The target is a DUF309 domain-containing protein from Roseobacteraceae.

Target sequence: MIDPDSGGRLPPHVYIPGQTPRHPENWFDAIKDSVTPDTKVEDLHQTDAFKTGLLYLKGGYFWECHEVLEAVWMQTPPASVEREMVQSLIQLANARLKILMGRPDAARRLCVMVDEHLQRCMPPQPILGLATEEVRGWLNAVRRELGQAI

Starting minibinder sequence: SRRLRLKKKLEILKEMKREIEGHDLEQLETAFYELGHIAYGLAGELERAGRADIVEILRGDFSEFTERYPTVDEVRNALREIIEAMIEVIEASL

The two are predicted to dock like this:
Amino acid sequence: MIDPDSGGRLPPHVYIPGQTPRHPENWFDAIKDSVTPDTKVEDLHQTDAFKTGLLYLKGGYFWECHEVLEAVWMQTPPASVEREMVQSLIQLANARLKILMGRPDAARRLCVMVDEHLQRCMPPQPILGLATEEVRGWLNAVRRELGQAI
Amino acid sequence: SRRLRLKKKLEILKEMKREIEGHDLEQLETAFYELGHIAYGLAGELERAGRADIVEILRGDFSEFTERYPTVDEVRNALREIIEAMIEVIEASL
Repeated sequence: MIDPDSGGRLPPHVYIPGQTPRHPENWFDAIKDSVTPDTKVEDLHQTDAFKTGLLYLKGGYFWECHEVLEAVWMQTPPASVEREMVQSLIQLANARLKILMGRPDAARRLCVMVDEHLQRCMPPQPILGLATEEVRGWLNAVRRELGQAI
Repeated sequence: SRRLRLKKKLEILKEMKREIEGHDLEQLETAFYELGHIAYGLAGELERAGRADIVEILRGDFSEFTERYPTVDEVRNALREIIEAMIEVIEASL
């Protein structure tokens, strides 16, 4: 049962594949359902799915971040800067998940992919309420942790 | 709904299956990690179908995958088989 007061409710634990248990399959449904076929791309950043995805990313819930942001990604137009921004966030979460899984080489490759997505986040700014340089700062922090050139 | 989201994942996998036929190695690496992404979300379905091995394969590094499949064609073929298996699991779950 998802807490009805939580637009950004934290799961009871962090899912790390191979190390911790999966969440109940429906745990994220209400969050993901905040994105509908009628949701306009300019409103995606206001959805519970997007806000919760950012909360999870900041809080260390990386698979969970991916799970809820996928709903947002599906509603972005192909070849749009919004799709590039959401993809960068998803892949950043995946890079951080690979670190938790003890796979730093995979994380380094995923950070390259994040950088490529951010390079395609063309002006004007912000995109989904985020400055591209803000997200690049988040990427750079992960890359420094991994010993990559910035 | 869960059923609708599974159908969307099915469409994503079918598109990926078509796309990898034209991929170079760097694009196949991207597809590998994107597939892992999807597989983590399907871990329950894969486990129930006796395909937890797919999650385990995709949990590794791409470099480990290319050690087993050292040519671009072998990588593409292995990913195609993984995608096909994931499609079958989703279809059986619908």

All structures and binding outcomes described here come from computational prediction rather than measurement.

## Mutant 1: His37→Ser/Glu45→Tyr

With His37→Ser/Glu45→Tyr, both in the binder's helix 2, the modelled interaction gets stronger than in the starting design. Serine gives up histidine's packing against target Ile90 and Asn94 but still hydrogen bonds to Asn94 and, through a backbone bond, to target His66. Binder Glu45 sits close to target Glu25, whereas the neutral tyrosine only grazes it. Relief of that repulsion may help, though neither substitution is tested alone. This mutant becomes the baseline.

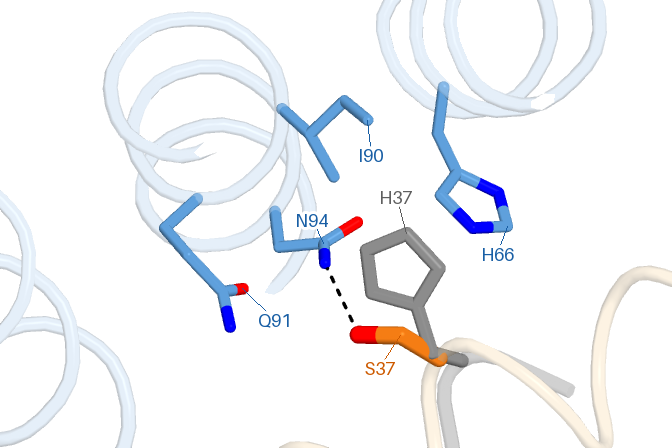
His37→Ser, with the old side chain in gray, the new one in orange, and target His66, Ile90, Gln91 and Asn94 in blue. In every panel, a dashed line is a polar contact in that particular model; a bond that most other predictions lack is treated as absent in the text.

## Mutant 2: Glu47→Trp/Glu64→His

Glu47→Trp/Glu64→His brings a large predicted loss. In the baseline, binder Glu47 in helix 2 forms a salt bridge with target Arg22, and binder Glu64 in helix 4 forms one with target Arg103. Neither replacement holds a steady contact, and binder Asp61 also loses its bridge to Arg103. These target arginines appear to need acidic partners, for which aromatic rings are poor stand-ins.

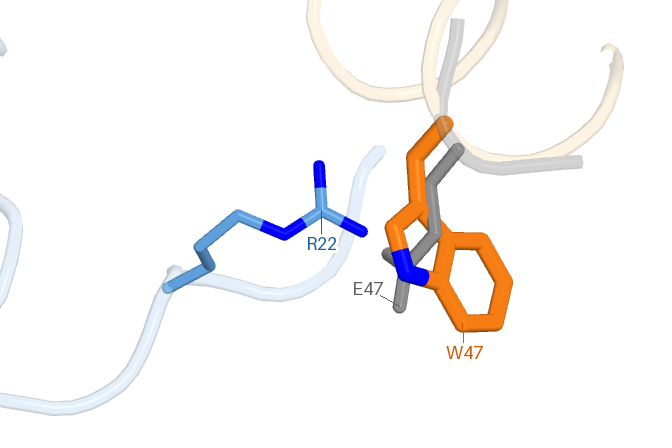
Glu47→Trp beside target Arg22.

## Mutant 3: Ser1→Gly/Gly60→Met

The loop substitutions Ser1→Gly/Gly60→Met leave the prediction essentially unchanged. The binder's first residue loses a backbone hydrogen bond to target Asp33, while methionine, like the glycine before it, only brushes target Lys98 and Arg103. A longer side chain does not necessarily find anything to pack against. The baseline stays.

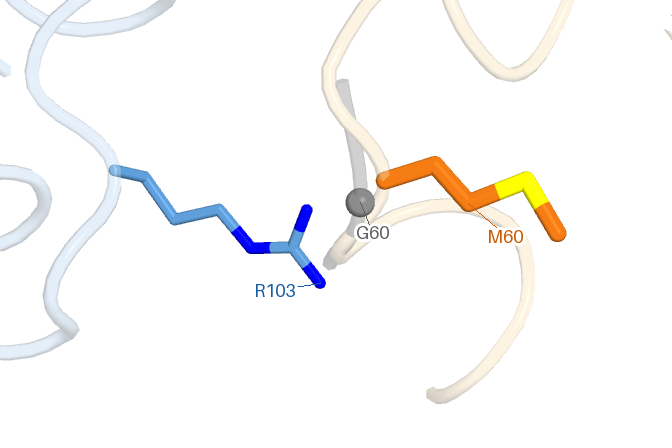
Gly60→Met near target Arg103.

## Mutant 4: Lys9→Leu/Gly41→Arg

Lys9→Leu/Gly41→Arg comes out behind in the prediction. Leucine in helix 1 keeps the packing against target Met74 but cannot replace lysine's salt bridge to target Glu70. The arginine in helix 2 makes its own bridge to Glu70, hydrogen bonds to target His66 and lies against target Glu67.

Meanwhile, binder Ser37 stops packing against target His66, and binder Tyr40 loses its hydrogen bond to target Lys98. The bulky arginine may disturb its neighbors, or the missing polar group at position 9 may be the cost.

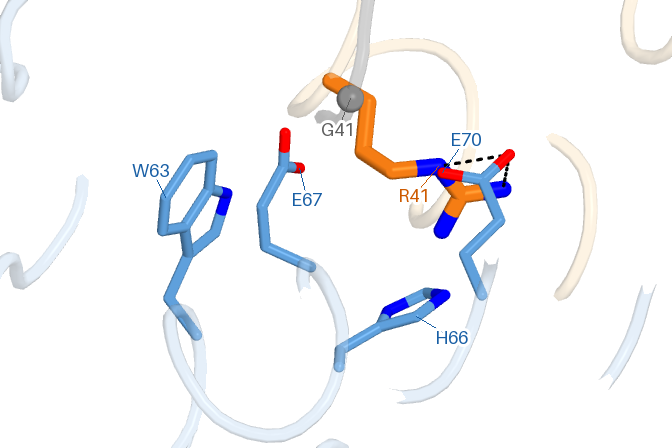
Gly41→Arg among target Trp63, His66, Glu67 and Glu70.

## Mutant 5: Lys8→Thr/Glu64→Tyr

With Lys8→Thr/Glu64→Tyr, the modelled interaction gets weaker. Threonine in helix 1 still touches target Met74, but lacks lysine's hydrogen bonds to that residue's backbone and to target Gln75. Tyrosine finds no lasting contact, and target Arg103 loses its salt bridges to binder positions 61 and 64. The same happens in mutant 2, which suggests that Glu64 helps hold this charged cluster together.

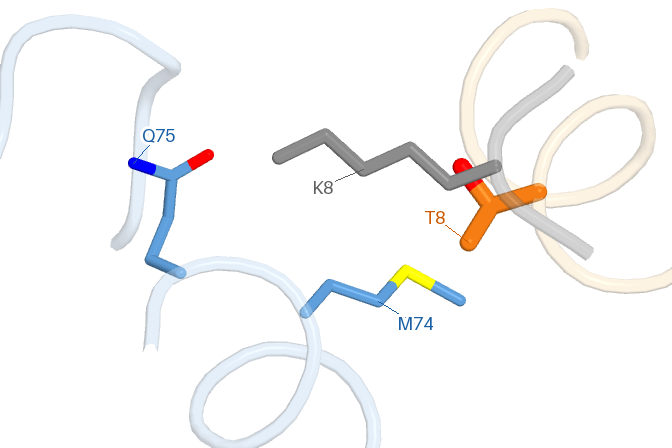
Lys8→Thr with target Met74 and Gln75.

## Mutant 6: Arg2→His/Glu29→Tyr

Arg2→His/Glu29→Tyr gives a predicted loss. Histidine, early in helix 1, drops arginine's salt bridge to target Asp29. In helix 2, tyrosine rests against target Arg109 as the binder's glutamate does, but offers no opposite charge. Either missing charge pair could matter, and this mutant alone cannot separate them.

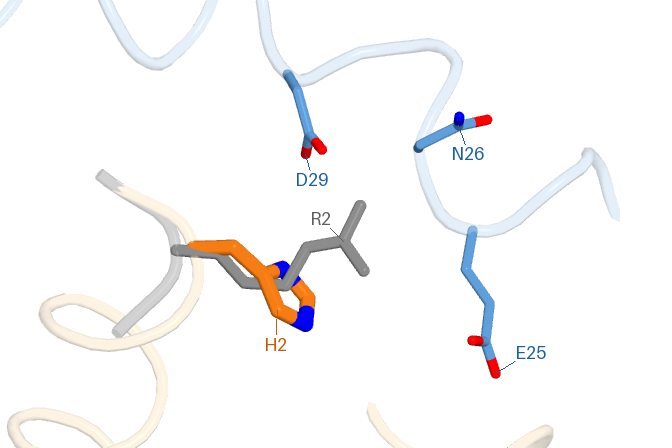
Arg2→His near target Glu25, Asn26 and Asp29.

## Mutant 7: Arg2→Glu/Glu29→Asp

At the same positions, Arg2→Glu/Glu29→Asp comes out about level in the prediction and is not kept. Binder position 2 now puts a negative charge near target Asp29, while the new aspartate preserves the salt bridge to target Arg109. Since even charge reversal is tolerated at position 2, the lost acid at binder position 29 is the likelier cause of mutant 6's setback.

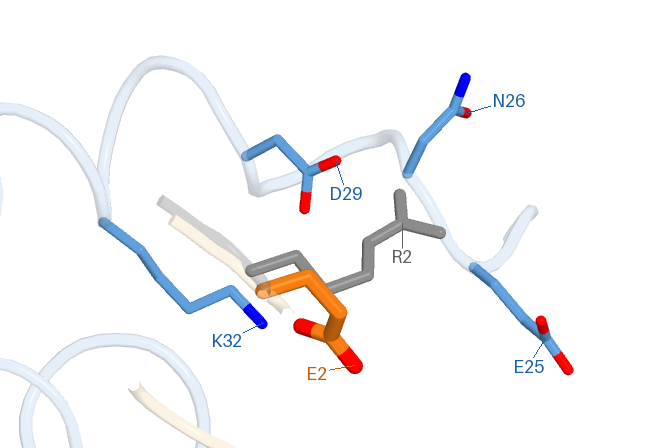
Arg2→Glu with target Glu25, Asn26, Asp29 and Lys32.

## Mutant 8: Glu29→Tyr/Glu47→Tyr

Glu29→Tyr/Glu47→Tyr weakens the modelled interaction. These helix 2 tyrosines lie against target Arg109 and Arg22, respectively, but the salt bridges are gone. New contacts elsewhere, including binder Tyr40 against target Met101, do not make up the difference. Packing against these arginines seems to be worth less than pairing with their charge.

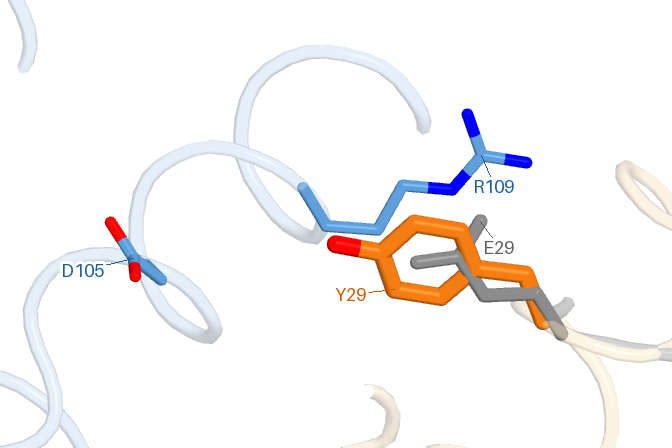
Glu29→Tyr beside target Asp105 and Arg109.

## Mutant 9: Arg2→Asn/Ala43→Ser

Arg2→Asn/Ala43→Ser falls behind the baseline in the prediction. Asparagine loses the bridge to target Asp29, and serine in helix 2, like alanine, hardly reaches target Arg22. The links from binder Ser1 to target Asp33 and from binder Asp61 to target Arg103 also disappear. Mutant 7 does without Arg2, so the direct contacts do not readily explain this result.

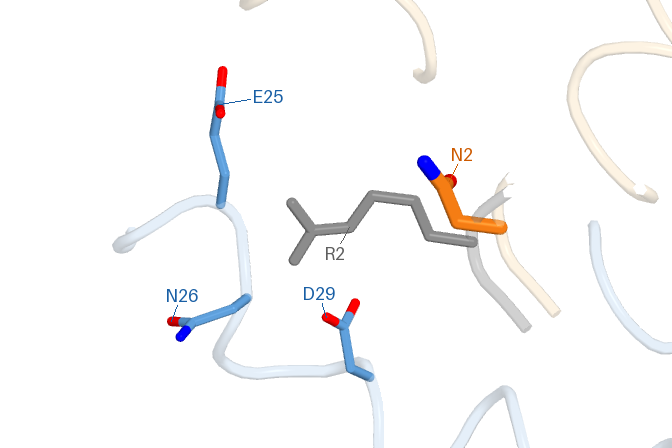
Arg2→Asn near target Glu25, Asn26 and Asp29.

## Mutant 10: Ile12→Val/Gly41→Ser

Ile12→Val/Gly41→Ser gives a predicted gain. Valine in helix 1 maintains isoleucine's packing against target Trp73. Serine adds a hydrogen bond to target Glu67, which glycine scarcely contacts, although binder Arg59 stops packing against target Pro17. A small hydroxyl may suit this polar spot better than mutant 4's arginine, but the valine could also contribute. Both substitutions enter the baseline.

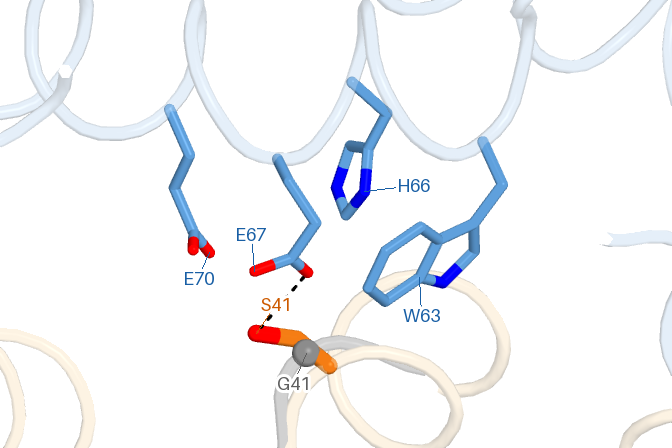
Gly41→Ser among target Trp63, His66, Glu67 and Glu70.

## Mutant 11: Tyr40→Trp/Ser41→Gly

With Tyr40→Trp/Ser41→Gly, the modelled interaction holds about steady. Returning to glycine removes the hydrogen bond to target Glu67. Tryptophan gives up tyrosine's contact with target Pro17 and hydrogen bond to target Lys98, but spreads across target Trp63, Asn94, Leu97 and Lys98. Broader packing may offset the lost polar bonds, or neither change may matter much. The baseline keeps Tyr40 and Ser41.

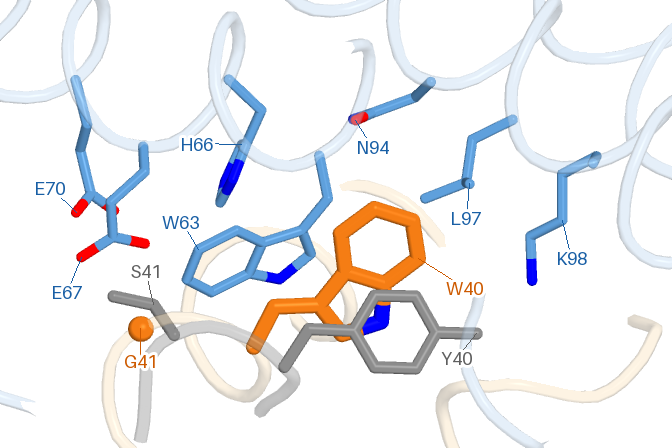
Tyr40→Trp/Ser41→Gly with target Trp63, His66, Glu67, Glu70, Asn94, Leu97 and Lys98.

## Mutant 12: Lys9→Tyr/Tyr40→Glu

Lys9→Tyr/Tyr40→Glu comes out ahead in the prediction. The new tyrosine exchanges lysine's salt bridge to target Glu70 for a hydrogen bond and packs against target Glu70 and Met74. Unlike mutant 4's leucine, it offers both a broad surface and a polar tip.

The glutamate lets go of target Pro17 and Lys98, but stays against target Trp63 and adds a hydrogen bond to it. Binder Ser37 and Ser41 also gain hydrogen bonds to target His66, so the benefit may be spread across this polar network. This mutant is the new baseline.

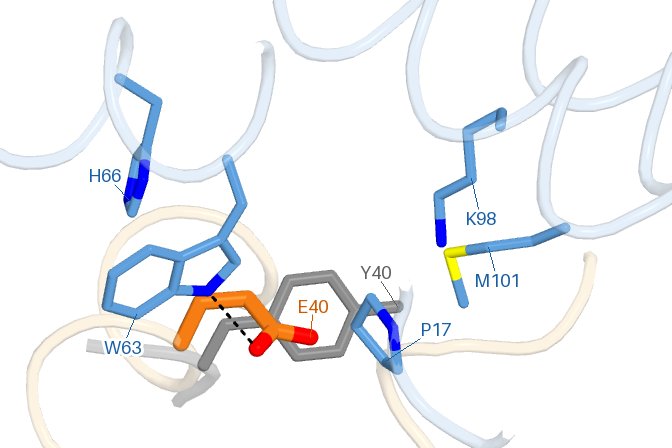
Tyr40→Glu with target Pro17, Trp63, His66, Lys98 and Met101.

## Mutant 13: Tyr9→Arg/Arg59→Asp

Tyr9→Arg/Arg59→Asp makes little predicted difference and is not carried forward. Arginine retains the packing against target Glu70 and Met74 and restores a salt bridge to Glu70. In helix 3, aspartate loses contact with target Tyr15 and Pro17, yet keeps the packing against target Met101 and the backbone hydrogen bonds to target Lys98 and Arg103. Binder Glu40 picks up Pro17 and a bridge to target Arg22, which may compensate.

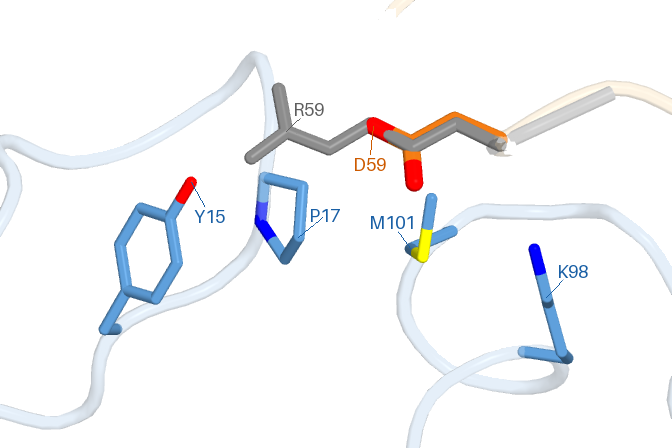
Arg59→Asp with target Tyr15, Pro17, Lys98 and Met101.

## Mutant 14: Glu26→Lys/Ile38→Tyr

The helix 2 pair Glu26→Lys/Ile38→Tyr roughly ties with the baseline in the prediction. Lysine turns a repulsion with target Glu116 into a salt bridge, but brings its positive charge near target Arg109, possibly cancelling the benefit. Tyrosine adds packing against target Trp73 with no evident payoff. Neither is kept.

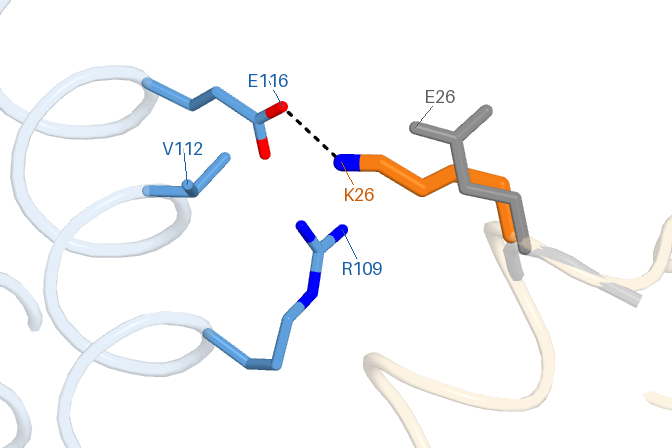
Glu26→Lys near target Arg109, Val112 and Glu116.

## Mutant 15: Gly44→Trp/Arg59→Val

Gly44→Trp/Arg59→Val yields no clear predicted gain or loss, so the baseline stands. Tryptophan in helix 2 settles against target Arg22 and Glu25 and hydrogen bonds to the backbone of target His23. Valine, like aspartate before it, loses target Tyr15 and Pro17 while retaining target Met101 and the backbone bonds. Binder position 59 may depend more on its main chain than on its side chain.

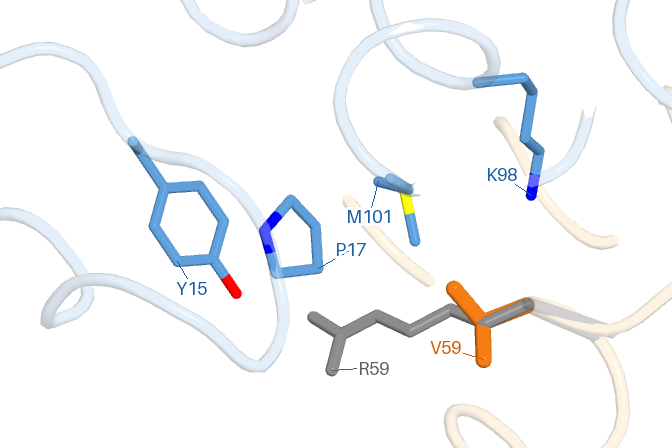
Arg59→Val with target Tyr15, Pro17, Lys98 and Met101.

## Mutant 16: Glu29→Lys/Arg48→Ala

With Glu29→Lys/Arg48→Ala, both in helix 2, the modelled interaction gets much weaker. Lysine still lies against target Arg109 but cannot pair with its charge, and alanine abandons the salt bridge to target Glu25. In helix 1, binder Arg2 and Arg5 also lose their bridges to target Asp29. Breaking charge pairs at widely separated sites probably explains the size of the drop, though each substitution's share is unknown.

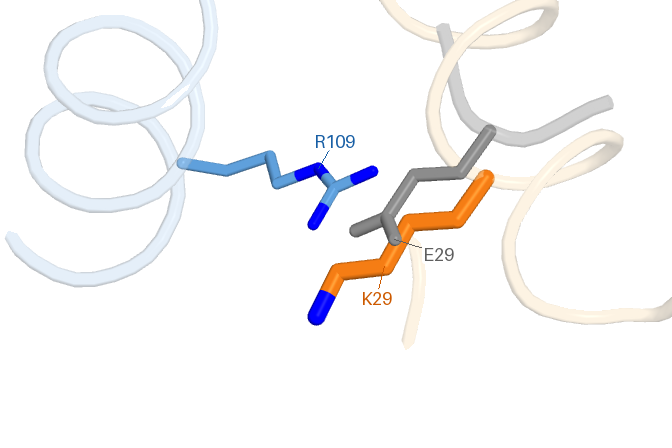
Glu29→Lys beside target Arg109.

## Mutant 17: Tyr9→Arg/Tyr45→Arg

Tyr9→Arg/Tyr45→Arg leaves the modelled interaction much as it is, and the baseline is unchanged. Binder Arg9 again bridges to target Glu70 and touches target Met74, but here sits near the like charge of target Lys32. Binder Arg45 only skims target Glu25, despite their opposite charges. Binder Glu40 loses its hold on target Trp63, hinting that this contact is not essential.

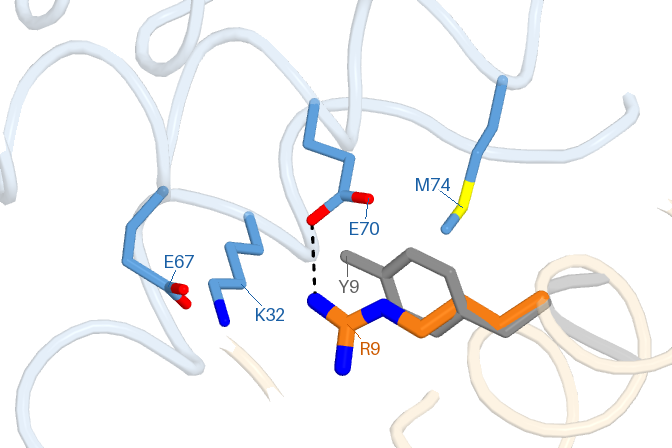
Tyr9→Arg with target Lys32, Glu67, Glu70 and Met74.

## What the predictions favor

Mutant 12 is the best design overall, far ahead of the start in the prediction. It carries Lys9→Tyr/Ile12→Val/His37→Ser/Tyr40→Glu/Gly41→Ser/Glu45→Tyr.

Final sequence: SRRLRLKKYLEVLKEMKREIEGHDLEQLETAFYELGSIAESLAGYLERAGRADIVEILRGDFSEFTERYPTVDEVRNALREIIEAMIEVIEASL

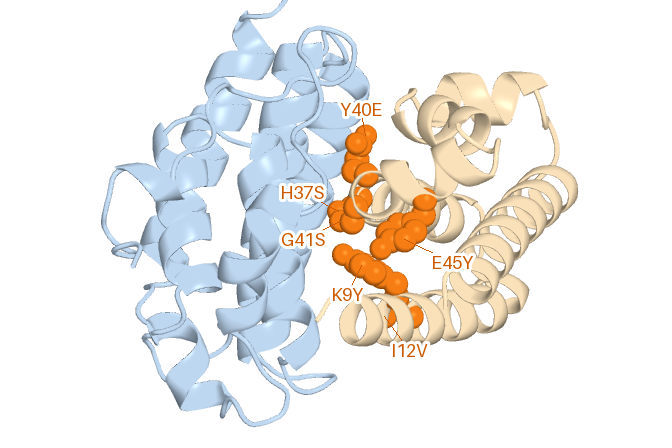
The final complex, with the target in pale blue, the binder in pale orange and the side chains that differ from the start as orange spheres.

Because the substitutions come in pairs, lessons about single positions are inferences. Most consistently, the predictions favor complementary charges: acids at binder positions 29, 47 and 64 facing target Arg109, Arg22 and Arg103, respectively. Binder Asp61 shares Arg103, and binder Arg48 opposite target Glu25 also looks worth keeping.

In the middle of helix 2, they favor small polar side chains at positions 37 and 41, which hydrogen bond with target His66, Glu67, Glu70 and Asn94. Binder position 40 accepts glutamate or an aromatic ring against target Trp63. In helix 1, position 9 suits tyrosine or arginine, which engage target Glu70 while covering target Met74, and a hydrophobic residue at position 12 rests against target Trp73. Binder position 59 tolerates varied side chains while its backbone bonds persist.

The main thing to avoid is replacing the acids at binder positions 29, 47 and 64 with aromatic or basic residues. More tentatively, avoid a bulky residue at 41 and an acid at 45. Extra bulk at 38, 44 or 60 brings no predicted gain in the pairs tried, even where it adds contacts.